The target is a DUF2493 domain-containing protein from Actinomycetes.

Target sequence: MTQPYRILVTGSRDWPDMDRLYAVLATAVYQHLPAVIVHGACPNGADAQAAWWIRMHGKTLGVTEERHPANWRPGGQLDRAAGFRRNAEMVNLGADICHAFIHNGSRGATHTADLAEKAGIPVHRWTT

Starting minibinder sequence: MLKRKDELKMIEEVLVEFRKYKKELRKVSDNKSLSKEEKKEEEKKLMKKFFKILKEIHNKFMN

Co-folded model of the target and the binder:
Amino acid sequence: MTQPYRILVTGSRDWPDMDRLYAVLATAVYQHLPAVIVHGACPNGADAQAAWWIRMHGKTLGVTEERHPANWRPGGQLDRAAGFRRNAEMVNLGADICHAFIHNGSRGATHTADLAEKAGIPVHRWTT
Amino acid sequence: MLKRKDELKMIEEVLVEFRKYKKELRKVSDNKSLSKEEKKEEEKKLMKKFFKILKEIHNKFMN
Repeated sequence: MTQPYRILVTGSRDWPDMDRLYAVLATAVYQHLPAVIVHGACPNGADAQAAWWIRMHGKTLGVTEERHPANWRPGGQLDRAAGFRRNAEMVNLGADICHAFIHNGSRGATHTADLAEKAGIPVHRWTT
Repeated sequence: MLKRKDELKMIEEVLVEFRKYKKELRKVSDNKSLSKEEKKEEEKKLMKKFFKILKEIHNKFMN
């Protein structure tokens, strides 16, 4: 029994080119089914776009999602580093490929892409 | 595996076809003569057609 192909998606909370994200995801999924798309569960941007795409197409295609929301208030107070720690945890779980959607040099998306690259994960960067 | 240059070209072709697929989905969504169930069936047909086209594009670049 094979494990699903793991696609790590990271991206800007304001990623503007939804069509390109969808084209990239469709291409990645087609090549490697069954697949799981791993993302940070942000309510906006690349994470939200990927989540919506999976809800619309995933059942038909055999694609699932693995969500990793940040715990922004672990002791009840805002922890501004929680997103970066969640991103590092996602990378440490491993992935077969990372697709990073970086708008205006987004620090969170850039950092996650850099971590994935250091971890030996193939990284494909899409910039606007 | 494809070089980055060829990957970029392939994604541009996929993007053109994805936008056509989006337009077709919008036509189905806007069609008041279709029930919700009929819309879902038409959307499934369009999706399968799109992924067949995607297969053809991918094979073009791998050969």

The site combines a helical face of the target, including Asp19, Tyr22, Ala23, Ala26, Tyr30, Trp53, His57 and Leu61, with a strand running from His124 to Trp126. The 63-residue binder meets it with two helices. All structures and effects on binding come from computation, not experiment. Each step makes one mutation in the parent sequence, the best binder up to that point.

The first step, Asn59Tyr, changes a helix 2 residue that grazes target Tyr30. In this model, it appears to leave binding no better or worse. The tyrosine finds no lasting partner, suggesting a peripheral position, and Asn59 stays.

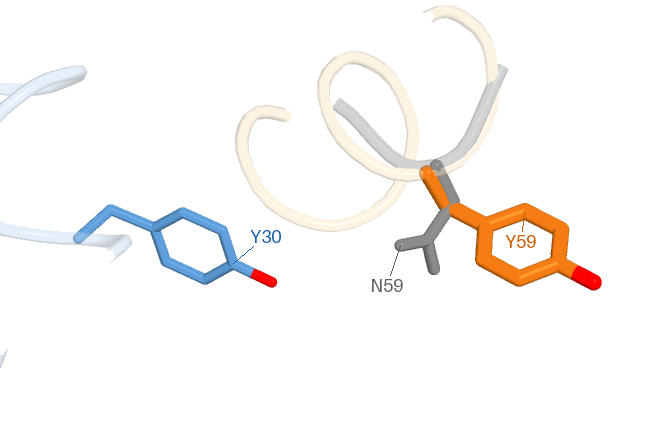
Asn59Tyr beside target Tyr30, with the old side chain gray, the new one orange and the target blue. Only one of the repeated predictions is pictured each time, with dashes for its possible hydrogen bonds; only those that persist from model to model count as bonds in the text.

Phe18Arg replaces a helix 1 ring lying against target Asp19 and Tyr22. Predicted affinity falls sharply, and Phe18 stays. The binder has no reliable placement, perhaps because a flexible, charged chain cannot reproduce the ring's packing, even beside an aspartate.

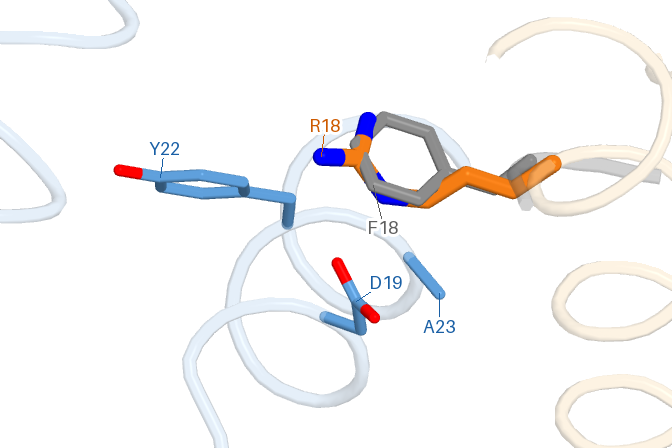
Phe18Arg with target Asp19, Tyr22 and Ala23.

Met47Gln alters a helix 2 residue resting on target His57 and Thr60. It is computed to be harmful to binding and is dropped. Glutamine hydrogen-bonds to target His57, which apparently does not repay the loss of methionine's nonpolar packing.

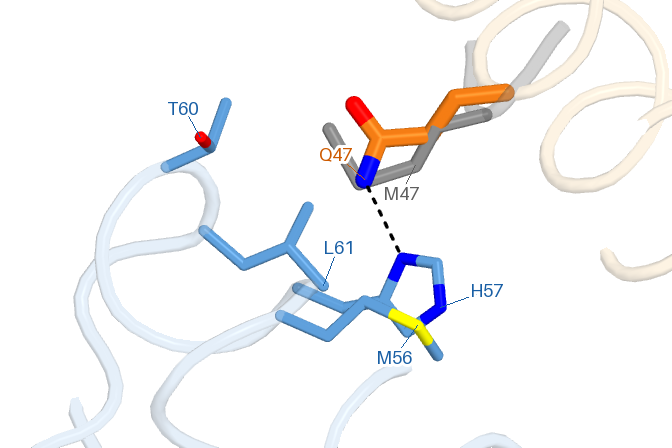
Met47Gln with target Met56, His57, Thr60 and Leu61.

Lys22Leu replaces a helix 1 lysine that forms a salt bridge with target Asp19. This binder is predicted to grip the target far worse, and Lys22 stays. No dependable complex emerges, plausibly because leucine cannot pair with the carboxylate.

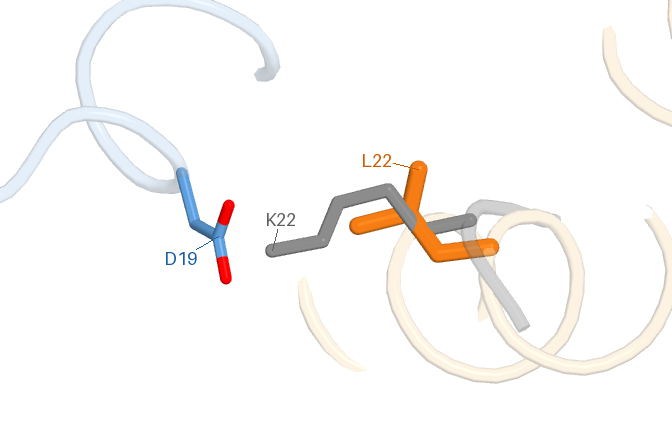
Lys22Leu with target Asp19.

Phe50Val shrinks a helix 2 residue covering target Ala26. In this model, it appears to leave the binder much worse at binding, and it is discarded. The binding mode becomes uncertain. Valine may be too short to reach the alanine, and its branching is less suited to a helix.

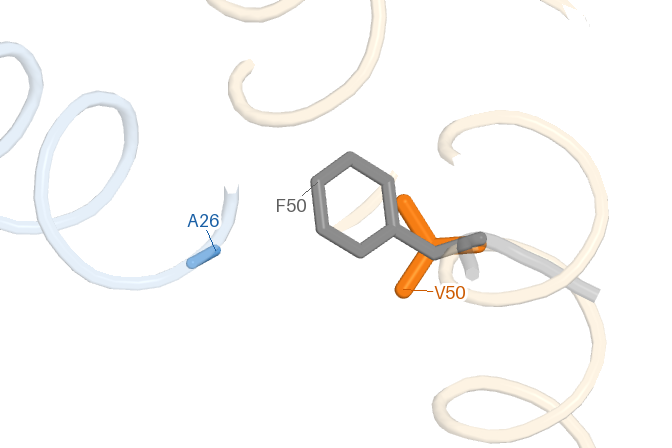
Phe50Val with target Ala26.

Phe18His exchanges the ring against target Asp19 and Tyr22 for a smaller, polar one. Predicted affinity rises greatly, and the variant becomes the parent sequence. His18 still lies against target Tyr22 and adds a hydrogen bond to target Trp53. Binder Phe51 also reaches that tryptophan, while binder Ile11 takes over from Leu15 in touching target Ala23. Histidine probably succeeds by combining a flat ring, which arginine lacks, with hydrogen bonding, which phenylalanine lacks.

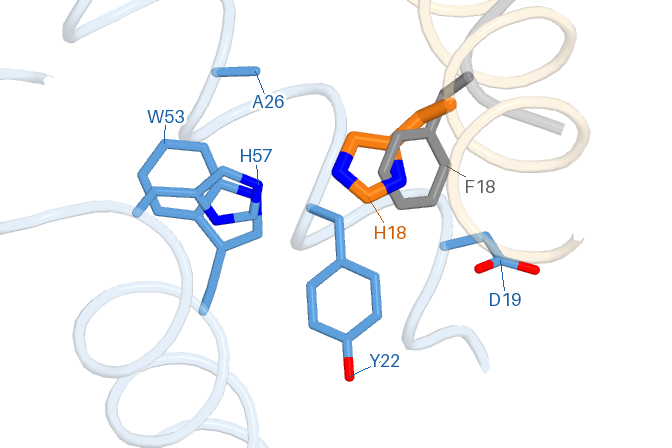
Phe18His with target Asp19, Tyr22, Ala26, Trp53 and His57.

Val14Met lengthens a helix 1 residue seated on target Ala23. The mutation is predicted to be very harmful to binding, and Val14 stays. The binder cannot be placed with confidence, possibly because the helices approach too closely here to admit methionine.

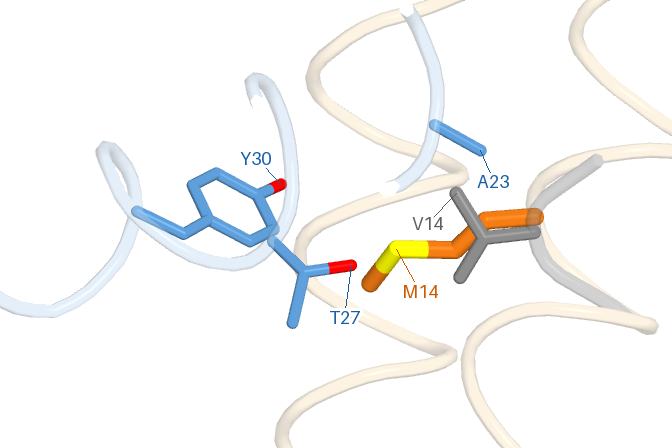
Val14Met with target Ala23, Thr27 and Tyr30.

Phe51Tyr adds a hydroxyl to the helix 2 ring nestled among target Ala26, Tyr30, Trp53 and Leu61. The modelled grip is far weaker, and Phe51 stays. Tyrosine hydrogen-bonds to target His57 and lies against it, Thr60 and Leu61. Helix 1 gains contacts, including a salt bridge from Arg19 to target Asp17, but Arg4 releases the target strand and Glu7 loses its packing against target His124. Accommodating the hydroxyl seems to shift the whole interface.

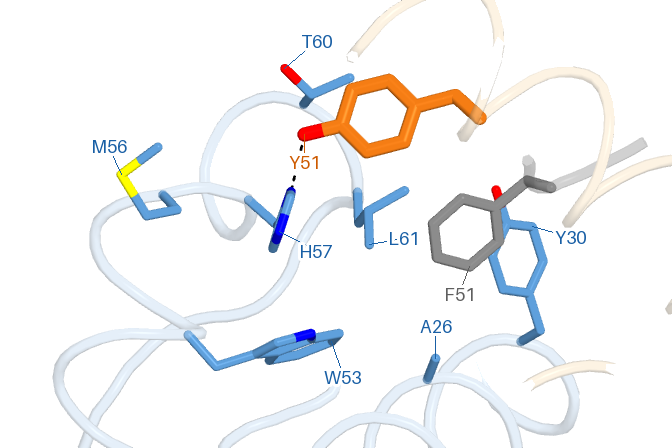
Phe51Tyr with target Ala26, Tyr30, Trp53, His57, Thr60 and Leu61.

His58Ala trims a helix 2 residue that touches target Tyr30 and Gln31 and hydrogen-bonds to the latter. In this model, it appears to weaken binding, and it is not kept. Alanine retains only the tyrosine contact, so losing the glutamine is the likely cost.

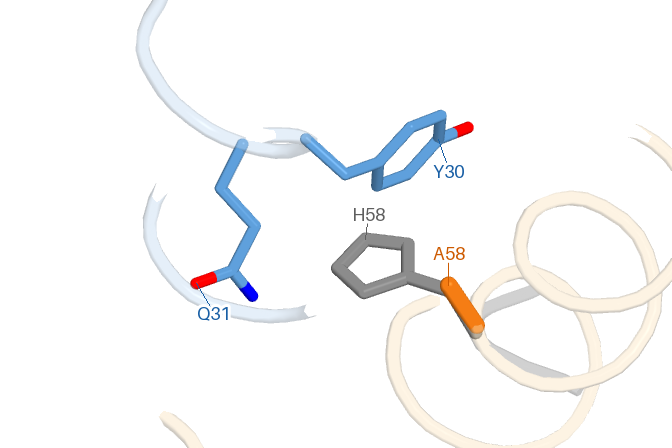
His58Ala with target Tyr30 and Gln31.

Arg4Ile replaces a helix 1 arginine that lies on target Trp126 and hydrogen-bonds to the backbone of target Arg125. Predicted affinity falls steeply, and Arg4 stays. No convincing arrangement is found. Isoleucine's side chain cannot donate a hydrogen bond, which may free this end of the binder from the strand.

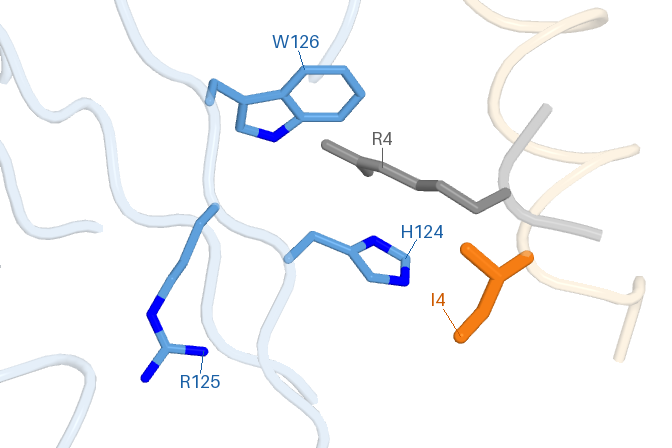
Arg4Ile with target His124, Arg125 and Trp126.

Leu54Val shortens a helix 2 residue spanning target Ala26 and Tyr30. The computed effect on binding is harmful, and Leu54 stays. Valine reaches only the tyrosine. Binder His18 loses its hydrogen bond, and binder Arg19 and Phe51 lose some packing, suggesting that leucine's reach helps seat other residues too.

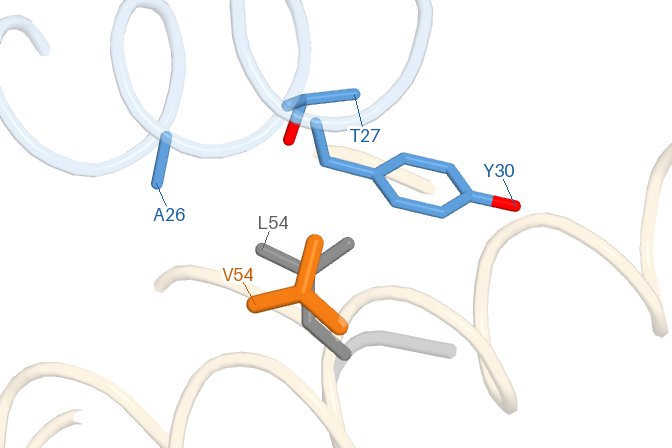
Leu54Val with target Ala26, Thr27 and Tyr30.

Glu7Pro changes a helix 1 residue that hydrogen-bonds to target His124 and rests against it and Trp126. This binder is expected to grip far worse and is set aside. Its position on the target is unresolved. Proline cannot make that bond and probably distorts the helix as well.

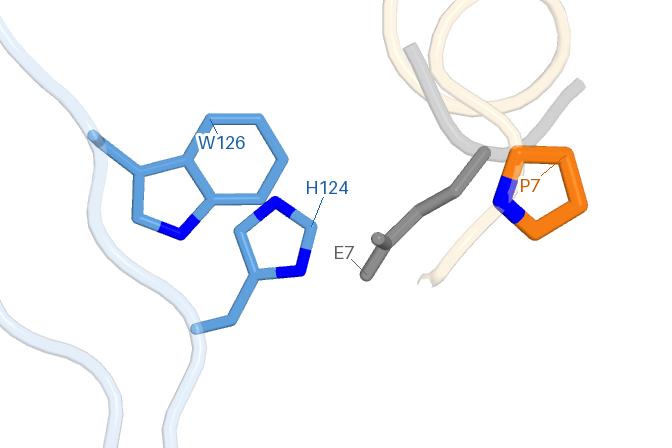
Glu7Pro with target His124 and Trp126.

Met47Tyr puts a ring where methionine now touches target His57, Thr60 and Leu61. In this model, it appears to leave binding much worse, and Met47 stays. No trustworthy complex results. Taken with the glutamine variant, this suggests a need for a side chain that is both pliable and nonpolar.

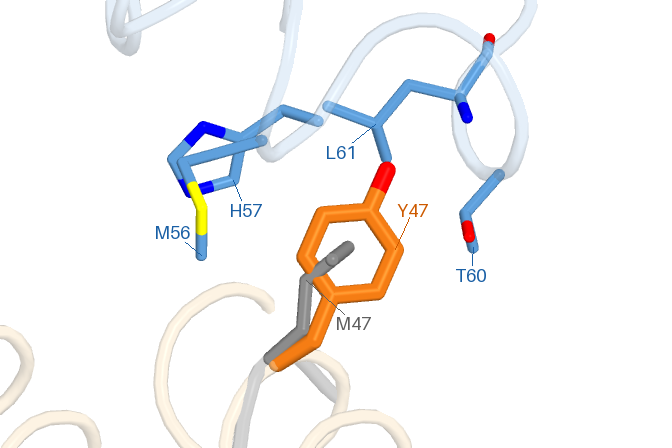
Met47Tyr, laid onto the parent's pose, with target Met56, His57, Thr60 and Leu61.

Phe51Leu removes the ring contacting target Ala26, Tyr30, Trp53 and Leu61. Computed affinity falls greatly, and the mutation is rejected. Of those partners, only Leu61 remains. Hydrophobicity alone seems insufficient, and together with the tyrosine result this points to a large ring without a polar tip.

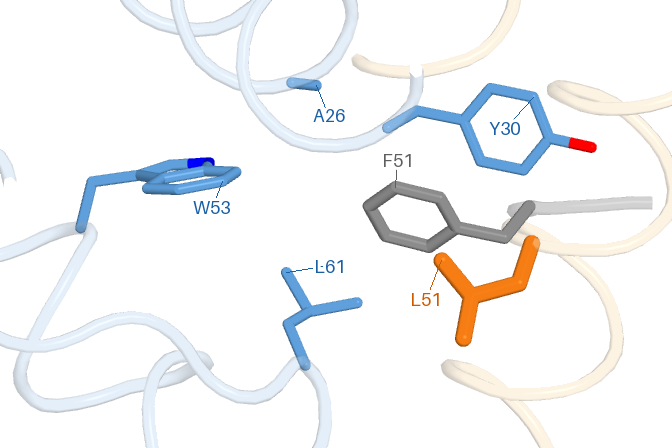
Phe51Leu with target Ala26, Tyr30, Trp53 and Leu61.

Leu15Ala trims a helix 1 residue lying against target Asp19 and Arg20. It is predicted to be beneficial for binding and joins the parent sequence. Alanine still touches the aspartate, while target Arg20 gains a contact with binder Ile11 and loses its salt bridge to binder Glu12. A small, helix-favoring residue may suit this charged patch better than a bulky hydrophobic one, though the contacts alone do not explain the gain.

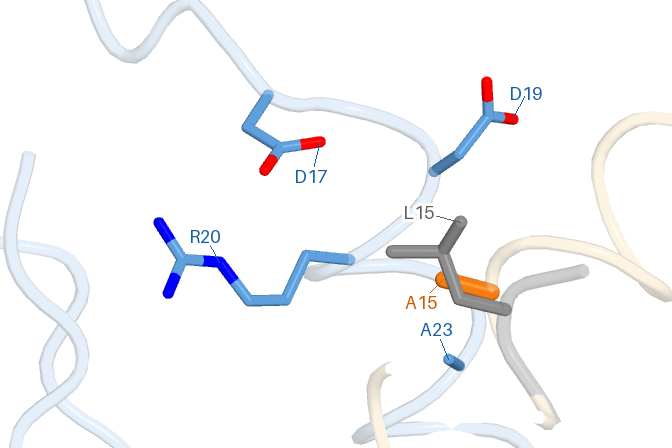
Leu15Ala with target Asp17, Asp19, Arg20 and Ala23.

Tyr21Gln replaces a helix 1 tyrosine that, in the current parent, leans on target His57 and hydrogen-bonds to it. The predicted grip is far weaker, and Tyr21 stays. Glutamine only brushes the histidine. Although binder Lys22 gains contact with target Tyr22, binder Ile11 parts from target Arg20, and binder Phe51 from target Ala26 and Trp53. The long, rigid tyrosine probably braces this edge of the interface.

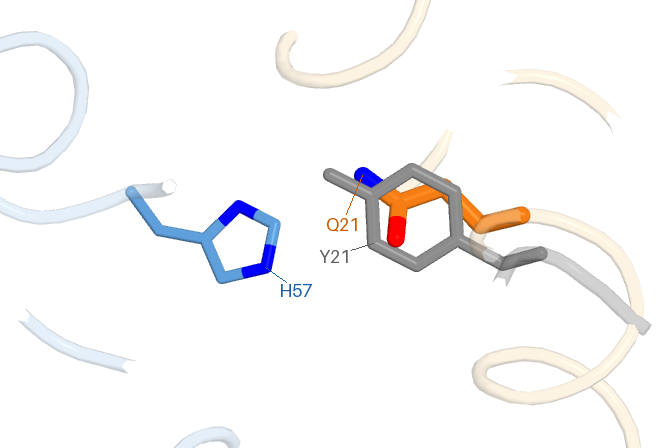
Tyr21Gln with target His57.

The best design overall carries Phe18His and Leu15Ala. It is predicted to bind far better than the starting sequence, and its interface is modelled with confidence.

Final sequence: MLKRKDELKMIEEVAVEHRKYKKELRKVSDNKSLSKEEKKEEEKKLMKKFFKILKEIHNKFMN

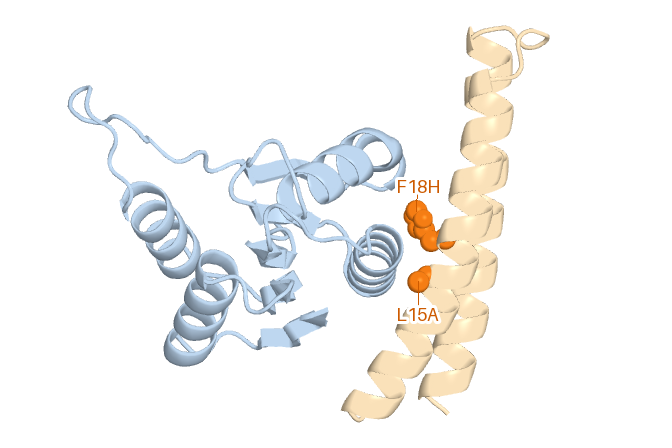
The final complex, with the target pale blue, the binder pale orange and the side chains changed by Phe18His and Leu15Ala as orange spheres.

The predictions favor a binder that covers the target's helical face with closely fitted nonpolar side chains. On binder helix 2, these are a flexible Met47, aromatic Phe50 and Phe51, and a full-length Leu54. On helix 1, compact Val14 and Ala15 suit the surface around target Ala23 and Asp19. Binder Ile11 bridges the target's helix and strand, although no mutation tests it.

Around this core, the predictions favor specific polar pairings: binder Arg4 and Glu7 with the target strand, Lys22 with target Asp19, and the hydrogen-bonding rings of His18, Tyr21 and His58 with target Trp53, His57 and Gln31, respectively. Binder position 59 appears indifferent to tyrosine. The changes to avoid in the binder are removing those polar partners, putting proline at 7 or arginine at 18, lengthening 14, shrinking 50, 51 or 54, adding a hydroxyl at 51, and making 47 polar or bulky.